An isoleucine on a short helix of the target is flanked by two arginines, offering a binder nonpolar surface and positive charge side by side. The target is a DksA/TraR C4-type zinc finger domain-containing protein from Bacteroidota, and the starting design is a 91-residue minibinder.

Target sequence: MDNQEVIDKIRAEIEKTEAQIIHYRELTKPISPENAIGRVSRMDAINNKSINESALRQAEQKFKSLKKVFEKAGSEDFGICVRCKKPIPVGRLMIRPESLLCVNCAQ

Starting design: DVDDFIKGVEIYLEENENNLDALLDLLDIIDNKIFEVKVAYIEAVRKFRKSHSSSKHSKYLSKVIYYASEISKLIRLKNKVERKIRKLLKW

Predicted complex (target, then binder):
Amino acid sequence: MDNQEVIDKIRAEIEKTEAQIIHYRELTKPISPENAIGRVSRMDAINNKSINESALRQAEQKFKSLKKVFEKAGSEDFGICVRCKKPIPVGRLMIRPESLLCVNCAQ
Amino acid sequence: DVDDFIKGVEIYLEENENNLDALLDLLDIIDNKIFEVKVAYIEAVRKFRKSHSSSKHSKYLSKVIYYASEISKLIRLKNKVERKIRKLLKW
């Protein structure tokens, strides 16, 4: 697999994750009286806010990790596990592009 | 659209079907994707319940059905990986 294809995947994931962060930040704004229409609606809004806050935290962590991987784009250590220094299999790079570690070292 | 994600997981699964660590990693990867789609699903349900026009009702209902279908596909993928793990552990 061409390193450029993996780099393009990482770039696309950065863009997607950044858009998700913006979206989740909007969804996690404080609950207003207007959003608490009726008893069931208010509880649903509280539950949705908690779920969206978890999604925001995960997206922010993924974004940070993707940026670190992208900093290595074009270098000779791109796609190399930072712990054991062995190549990360291309399959893992494509399904978990934010990872700097091979599956064994990620344990 | 989860179809490209599923293709990637299936390729990785075929390449690593005897590697327990990789299969457990795949379960985590699939669970993260399910969570992502569930967030979108919950939002679509909320918008459907709050919509008042027939066009918005139809739009958000279509999104609810779409995300439910994506979650179903991801659950089937997770079950496939779990079956491979059970096969591996019967030794």
């Amino acid at each position: 697999m061409d390193n450029q294809e993996v780099i393009d995947k990482i770039r696309a994931e950065i863009e997607k994750t950044e858009a998700q962060i913006i979206h989740y930040r909007e969804l996690t704004k404080p609950i207003s009286p207007e959003n608490a229409i009726g008893r069931v609606s208010r509880m649903d809004a509280i539950n949705n806010k908690s779920i969206n806050e978890s999604a925001l935290r995960q997206a922010e962590q993924k974004f940070k990790s993707l940026k670190k991987v992208f900093e290595k784009a074009g270098s000779e250590d791109f796609g190399i596990c930072v712990r054991c220094k062995k190549p990360i299999p291309v399959g893992r790079l494509m399904i978990r592009p934010e990872s700097l570690l091979c599956v064994n070292c990620a344990q | 659209d989860v179809d490209d994600f599923i293709k990637g997981v299936e390729i990785y699964l075929e390449e690593n079907e005897n590697n327990l660590d990789a299969l457990l990693d795949l379960l985590d990867i699939i669970d993260n994707k399910i969570f992502e789609v569930k967030v979108a699903y919950i939002e679509a349900v909320r918008k459907f319940r709050k919509s008042h026009s027939s066009s918005k009702h139809s739009k958000y209902l279509s999104k609810v059905i779409y995300y439910a279908s994506e979650i179903s596909k991801l659950i089937r993928l997770k079950n496939k990986v779990e079956r491979k793990i059970r096969k591996l552990l019967k030794w």

That isoleucine, I95, meets Y12 from the binder's first helix and I29 from its second, while the arginines, R92 and R96, form salt bridges with binder aspartates. The second helix continues along the target's long helices, from K16 to L27 and from D44 to Q58. All structures and binding effects here are computed, and only experiment could confirm them. Each mutant is built from and compared with the reference, the best design so far.

## Mutant 1: E36Y

The E36Y variant is predicted to bind far worse than the starting design. The glutamate, on the binder's second helix, forms a salt bridge with target K16 and a hydrogen bond to Q20. With tyrosine, no reliable complex emerges, so the cause is uncertain.

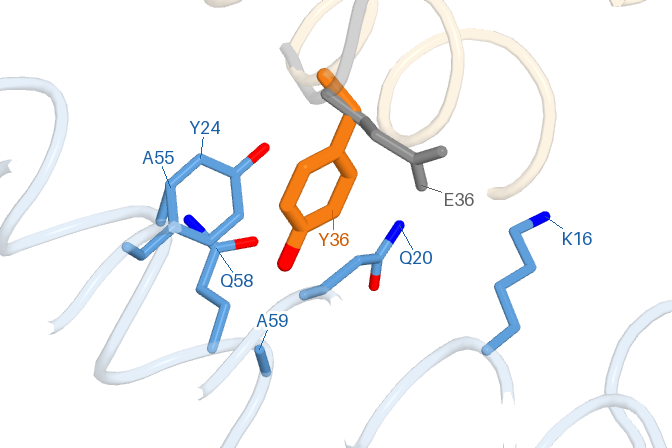
E36Y near target K16, Q20, Y24 and Q58, with the old side chain gray, the new one orange and target residues blue. Each close-up shows one of several predicted models, with close polar atoms joined by dashes; only those that persist from model to model count as bonds in the text.

## Mutant 2: E36F

With E36F, the binder is a comparable predicted hit, and the reference stands. Phenylalanine trades the polar contacts for packing against target Y24, A55 and Q58, while binder N32 gains a hydrogen bond to Q58 and V39 meets target I51. Since phenylalanine is tolerated, tyrosine's difficulty may lie in accommodating its hydroxyl.

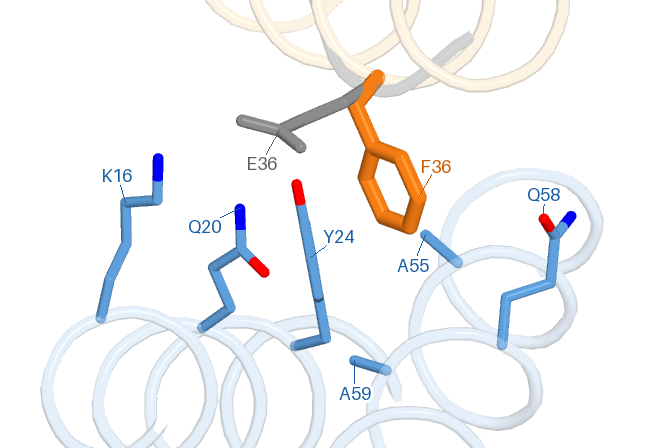
E36F beside target K16, Q20, Y24, A55 and Q58.

## Mutant 3: Y12W

The Y12W variant binds better in the model and becomes the reference. Tryptophan keeps tyrosine's contacts with target G91, R92 and I95 and also reaches P89. Binder V9 now rests against I95, although binder D28 loses its salt bridge to R96. The larger ring plausibly covers more of the surface around the glycine, which has no side chain to obstruct it.

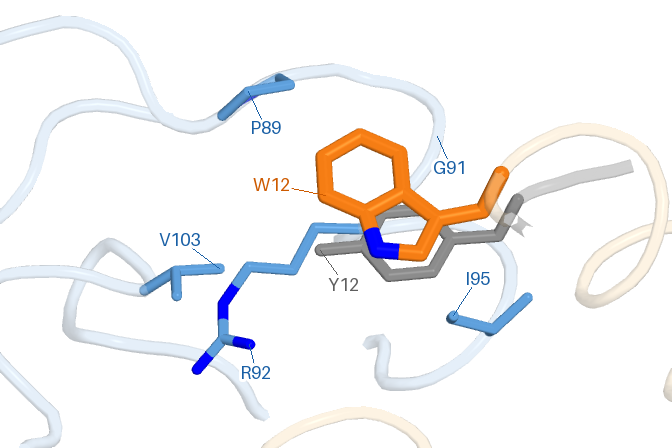
Y12W among target P89, G91, R92 and I95.

## Mutant 4: I29W

The I29W variant's predicted affinity sinks far below the reference. Isoleucine lies against target I95 and R96, whereas tryptophan yields no dependable pose. This spot may be too tight for a large ring.

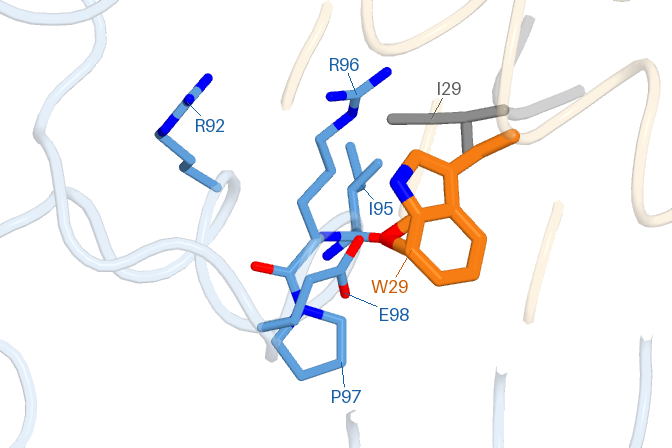
I29W next to target R92, I95 and R96.

## Mutant 5: I11K

The I11K variant is expected to bind much worse. The isoleucine has no lasting contact with the target, yet lysine leaves the complex without a credible arrangement. Contacts do not explain this, though a charge here might disturb the packing of the binder's first helix.

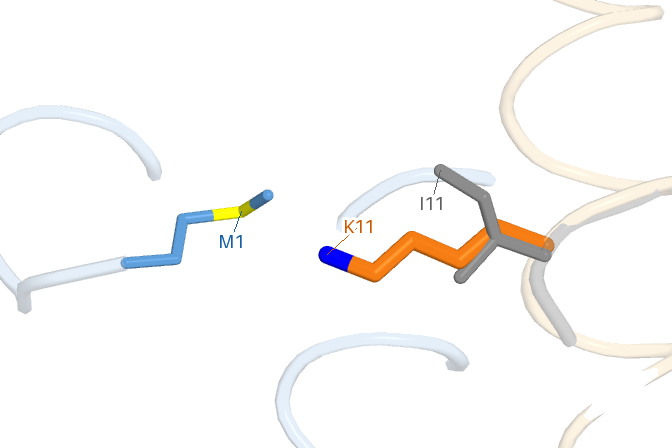
I11K laid onto the earlier design's pose, with target M1.

## Mutant 6: E36G+R46L

The binder with E36G+R46L is a far weaker predicted hit. Binder E36 engages target K16 and Q20, R46 only grazes N48, and the mutant cannot be placed reliably. Glycine offers neither glutamate's polar contacts nor phenylalanine's packing and tends to destabilize helices, but the leucine may also contribute.

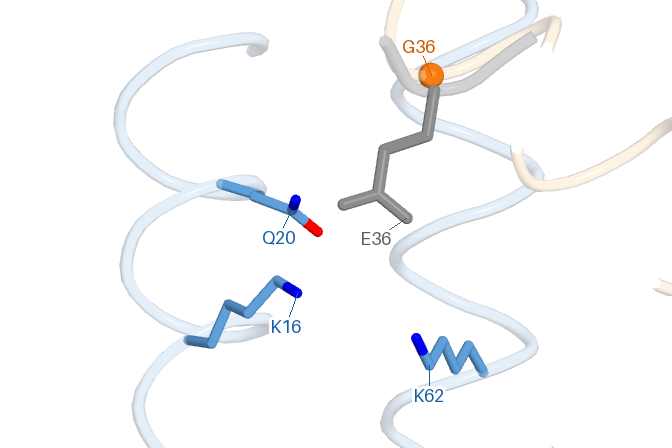
E36G with target K16, Q20 and K62.

## Mutant 7: W12Y+E14K

The W12Y+E14K variant is computed to bind worse. Restoring tyrosine gives up target P89, and binder V9 leaves I95. The return of the bridge from binder D28 to R96 and new packing of binder E43 on target L27 apparently do not compensate. Position 14 makes no steady contact in either form, and the earlier gain from Y12W points to the smaller ring as the likely cause.

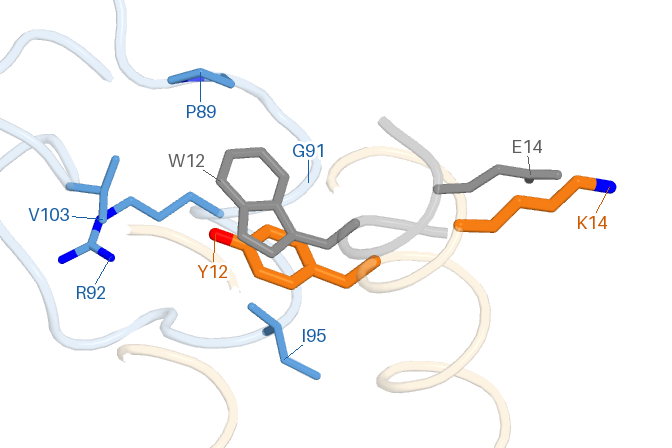
W12Y+E14K, shown with target P89, G91, R92 and I95.

## Mutant 8: G8A+E43Q

The G8A+E43Q variant's predicted affinity stays about level, so neither substitution is kept. Alanine, like glycine, merely brushes target I95. Glutamine exchanges the hydrogen bond to target H23 for one to N52 and packs against L27. Binder D28 regains R96 while V9 loses I95, and the changes seem to balance.

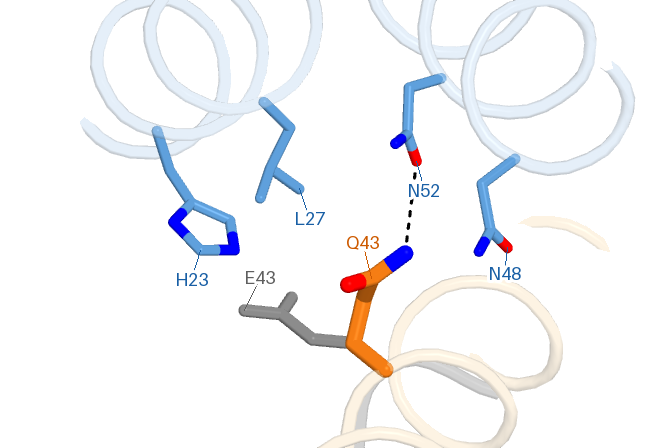
E43Q amid target H23, L27, N48 and N52.

## Mutant 9: E43D

The E43D variant is predicted to bind about equally and is not retained. The shorter acid loses the hydrogen bond to target H23 and lies against L27 instead, suggesting that this bond is replaceable.

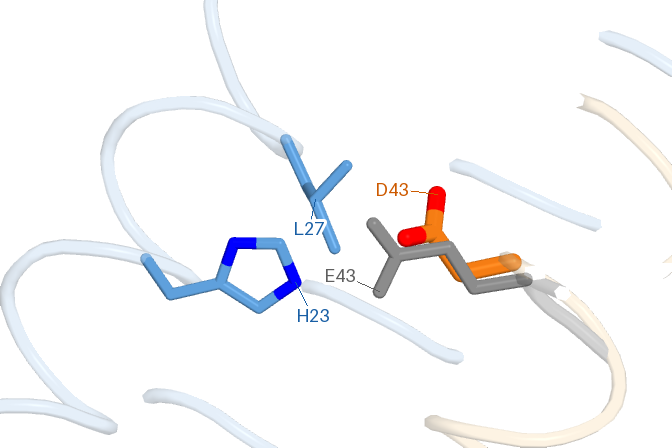
E43D alongside target H23 and L27.

## Mutant 10: I29F+E43T

With I29F+E43T, the binder is a much weaker hit in the model. No trustworthy pose replaces the one in which I29 meets target I95 and R96 and E43 bonds to H23. Position 43 has tolerated other residues and position 29 has already fared badly with a ring, so suspicion falls on phenylalanine, although threonine is untested alone.

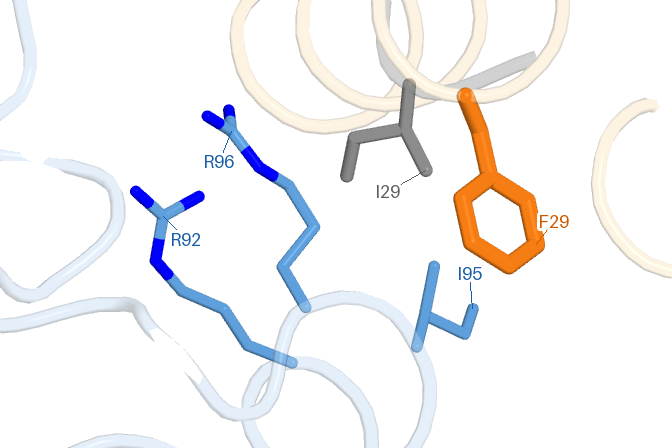
I29F near target R92, I95 and R96.

## Mutant 11: F5A+F35K

The F5A+F35K variant binds far worse by prediction. In the reference, binder F5 lightly touches target I95, and F35 lies across S54, A55 and Q58. The mutant has no convincing docked arrangement. Losing either ring could remove nonpolar packing at the interface or within the binder, and the two effects cannot be separated.

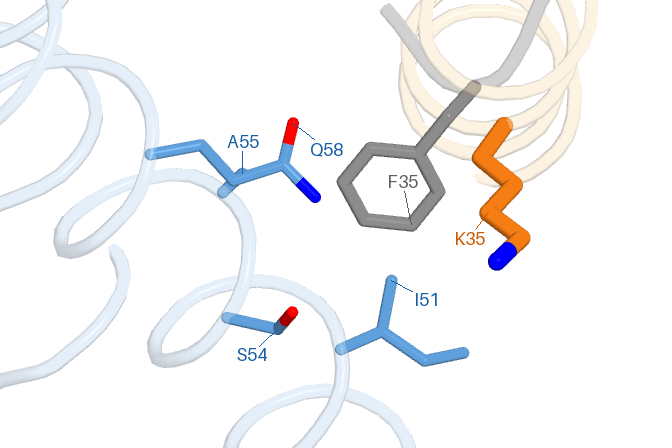
F35K laid onto the earlier design's pose, with target I51, S54, A55 and Q58.

## Mutant 12: A22K+E43D

The A22K+E43D variant's computed affinity falls far below the reference, and its pose is uncertain. E43D alone changed little, which implicates A22K. The alanine just reaches target V103, and a long, charged lysine may fit poorly beside that nonpolar residue.

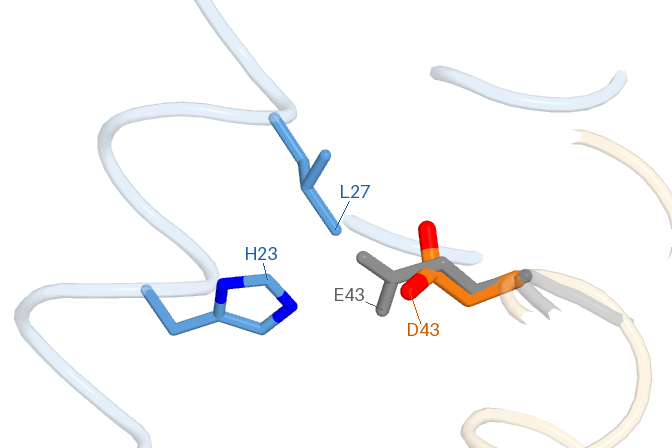
E43D laid onto the earlier design's pose, with target H23 and L27.

## Mutant 13: G8H+K50N

The G8H+K50N variant is predicted to bind better, and both substitutions enter the reference. Where glycine scarcely met target I95, histidine packs against M94, and binder D28 recovers its bridge to R96. Neither residue at position 50 makes steady contact here. Histidine may succeed by reaching surface that glycine and alanine cannot, but its effect is not isolated.

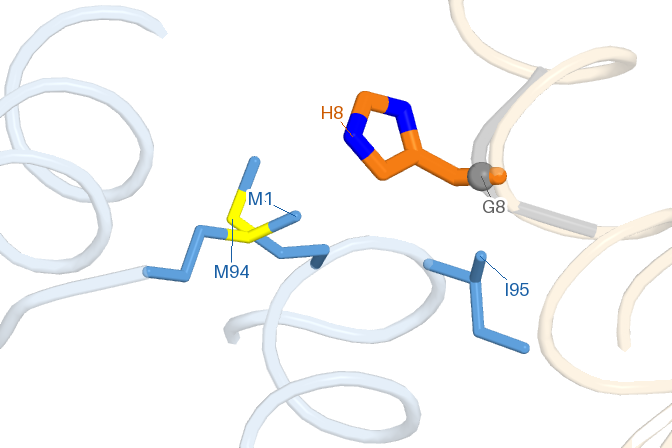
G8H beside target M1, M94 and I95.

## Mutant 14: K7Y

The binder with K7Y is a comparable predicted hit, leaving the reference unchanged. Neither side chain at this first-helix position engages the target consistently, so the added ring presumably has nothing to cover.

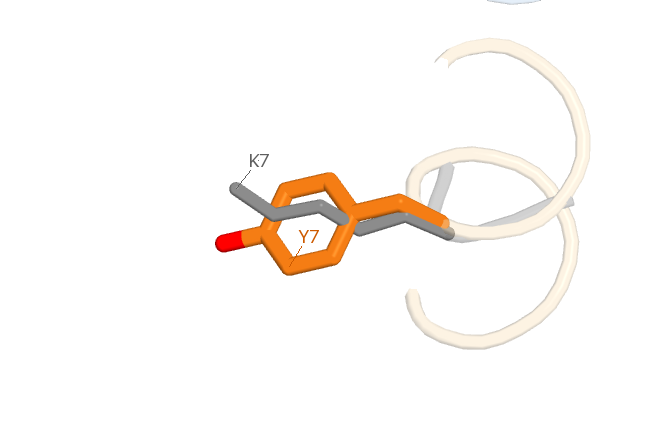
K7Y, with no target residue close enough to be drawn.

## Mutant 15: W12V

The W12V variant is modelled as binding far worse. Valine retains target G91 and I95 but loses P89 and R92. Together with the tyrosine results, this suggests that position 12 rewards a broad ring spanning the whole patch.

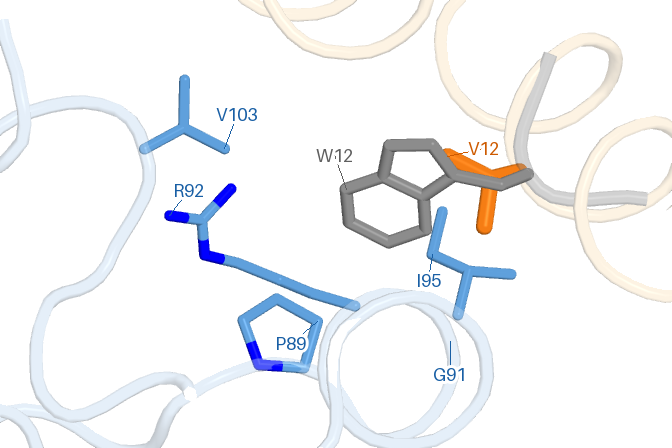
W12V among target P89, G91, R92 and I95.

## Mutant 16: V9R+W12I

The V9R+W12I variant's expected affinity drops far below the reference. Both original residues pack against target I95, and without them no reliable complex forms in the model. Isoleucine probably shares valine's short reach at position 12, while arginine may bring unwelcome charge near target R92 and R96.

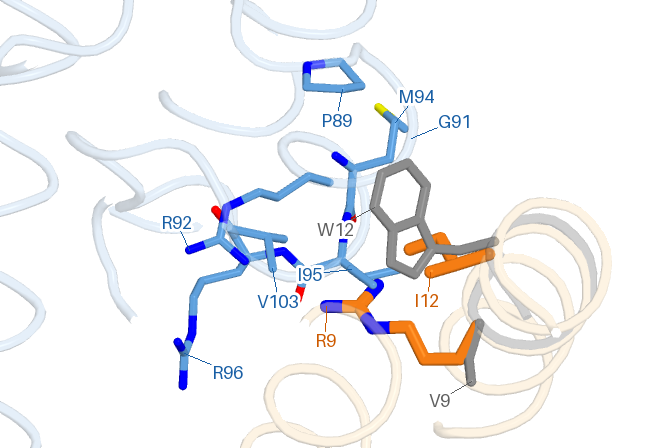
V9R+W12I laid onto the earlier design's pose, with target P89, G91, R92, I95 and R96.

## Mutant 17: V9A+R46S

The V9A+R46S variant is predicted to bind better and becomes the reference. Serine packs against target D44 and hydrogen-bonds to it, whereas arginine only skimmed N48. Alanine largely withdraws from target I95, which binder F5 now packs against, and binder F35 and V39 gain target I51. Binder D25 and D28 both lose their bridges to R96. The smaller side chains may let the helices settle more closely, though neither can be credited alone.

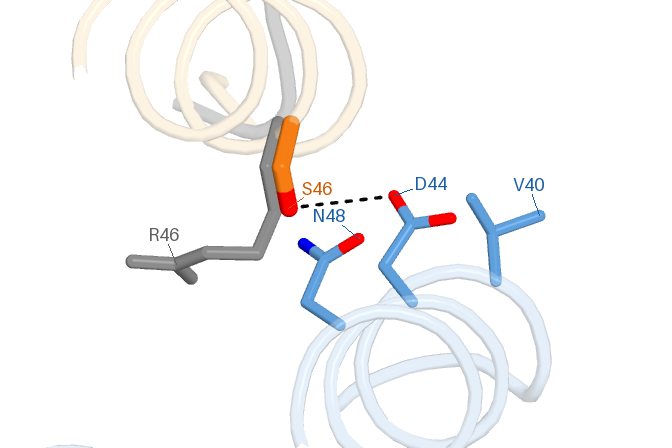
R46S with target V40, D44 and N48.

## Mutant 18: E43Q

With E43Q, the binder is a comparable hit by prediction, and glutamate stays. Glutamine preserves the hydrogen bond to target H23 and shifts its packing from H23 to L27. Negative charge therefore seems unnecessary here.

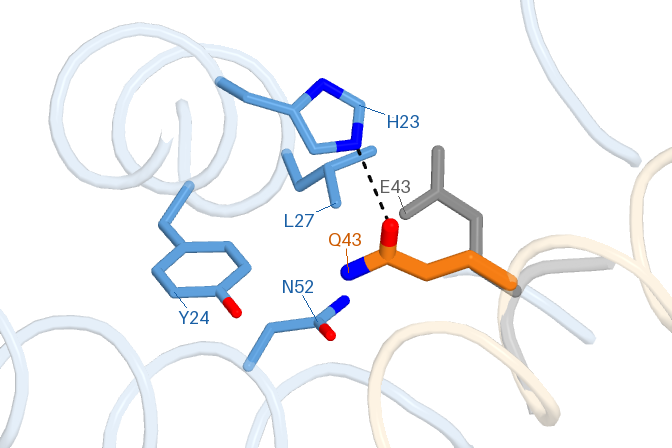
E43Q near target H23, Y24, L27 and N52.

## What the target asks of a binder

The best design carries G8H+V9A+Y12W+R46S+K50N. It is predicted to bind far better than the starting design, with a confidently modelled interface.

Final design: DVDDFIKHAEIWLEENENNLDALLDLLDIIDNKIFEVKVAYIEAVSKFRNSHSSSKHSKYLSKVIYYASEISKLIRLKNKVERKIRKLLKW

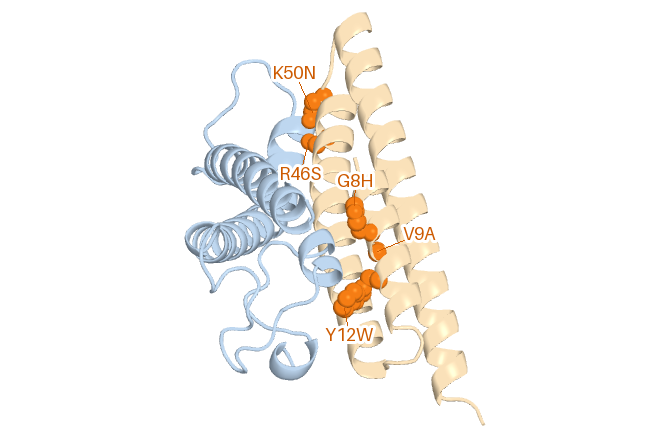
The final complex, with the target pale blue, the binder pale orange and side chains that differ from the start as orange spheres.

The predictions favor close packing around target I95. Binder position 12 does best with tryptophan, spanning target P89, G91, R92 and I95. It is supported by binder F5 and a compact I29, with H8 against target M94 and a small alanine at position 9. Nearby, binder D25 pairs with target R92, while the bridges to R96 appear dispensable.

Along the second helix, binder F35 and V39 supply nonpolar cover for target I51 and A55. Position 36 accepts either glutamate, facing target K16 and Q20, or phenylalanine, and position 43 tolerates glutamate, glutamine or aspartate. Target D44 is met by polar partners: binder S46, R49 and N50, the last also packing on target V40 and S41 in the final complex.

The predictions disfavor smaller residues at binder position 12, aromatic rings at 29, tyrosine at 36 and lysine at 11 or, probably, 22. Glycine at 36, arginine at 9 and loss of the rings at 5 and 35 also warrant caution, although each was tried only alongside another substitution.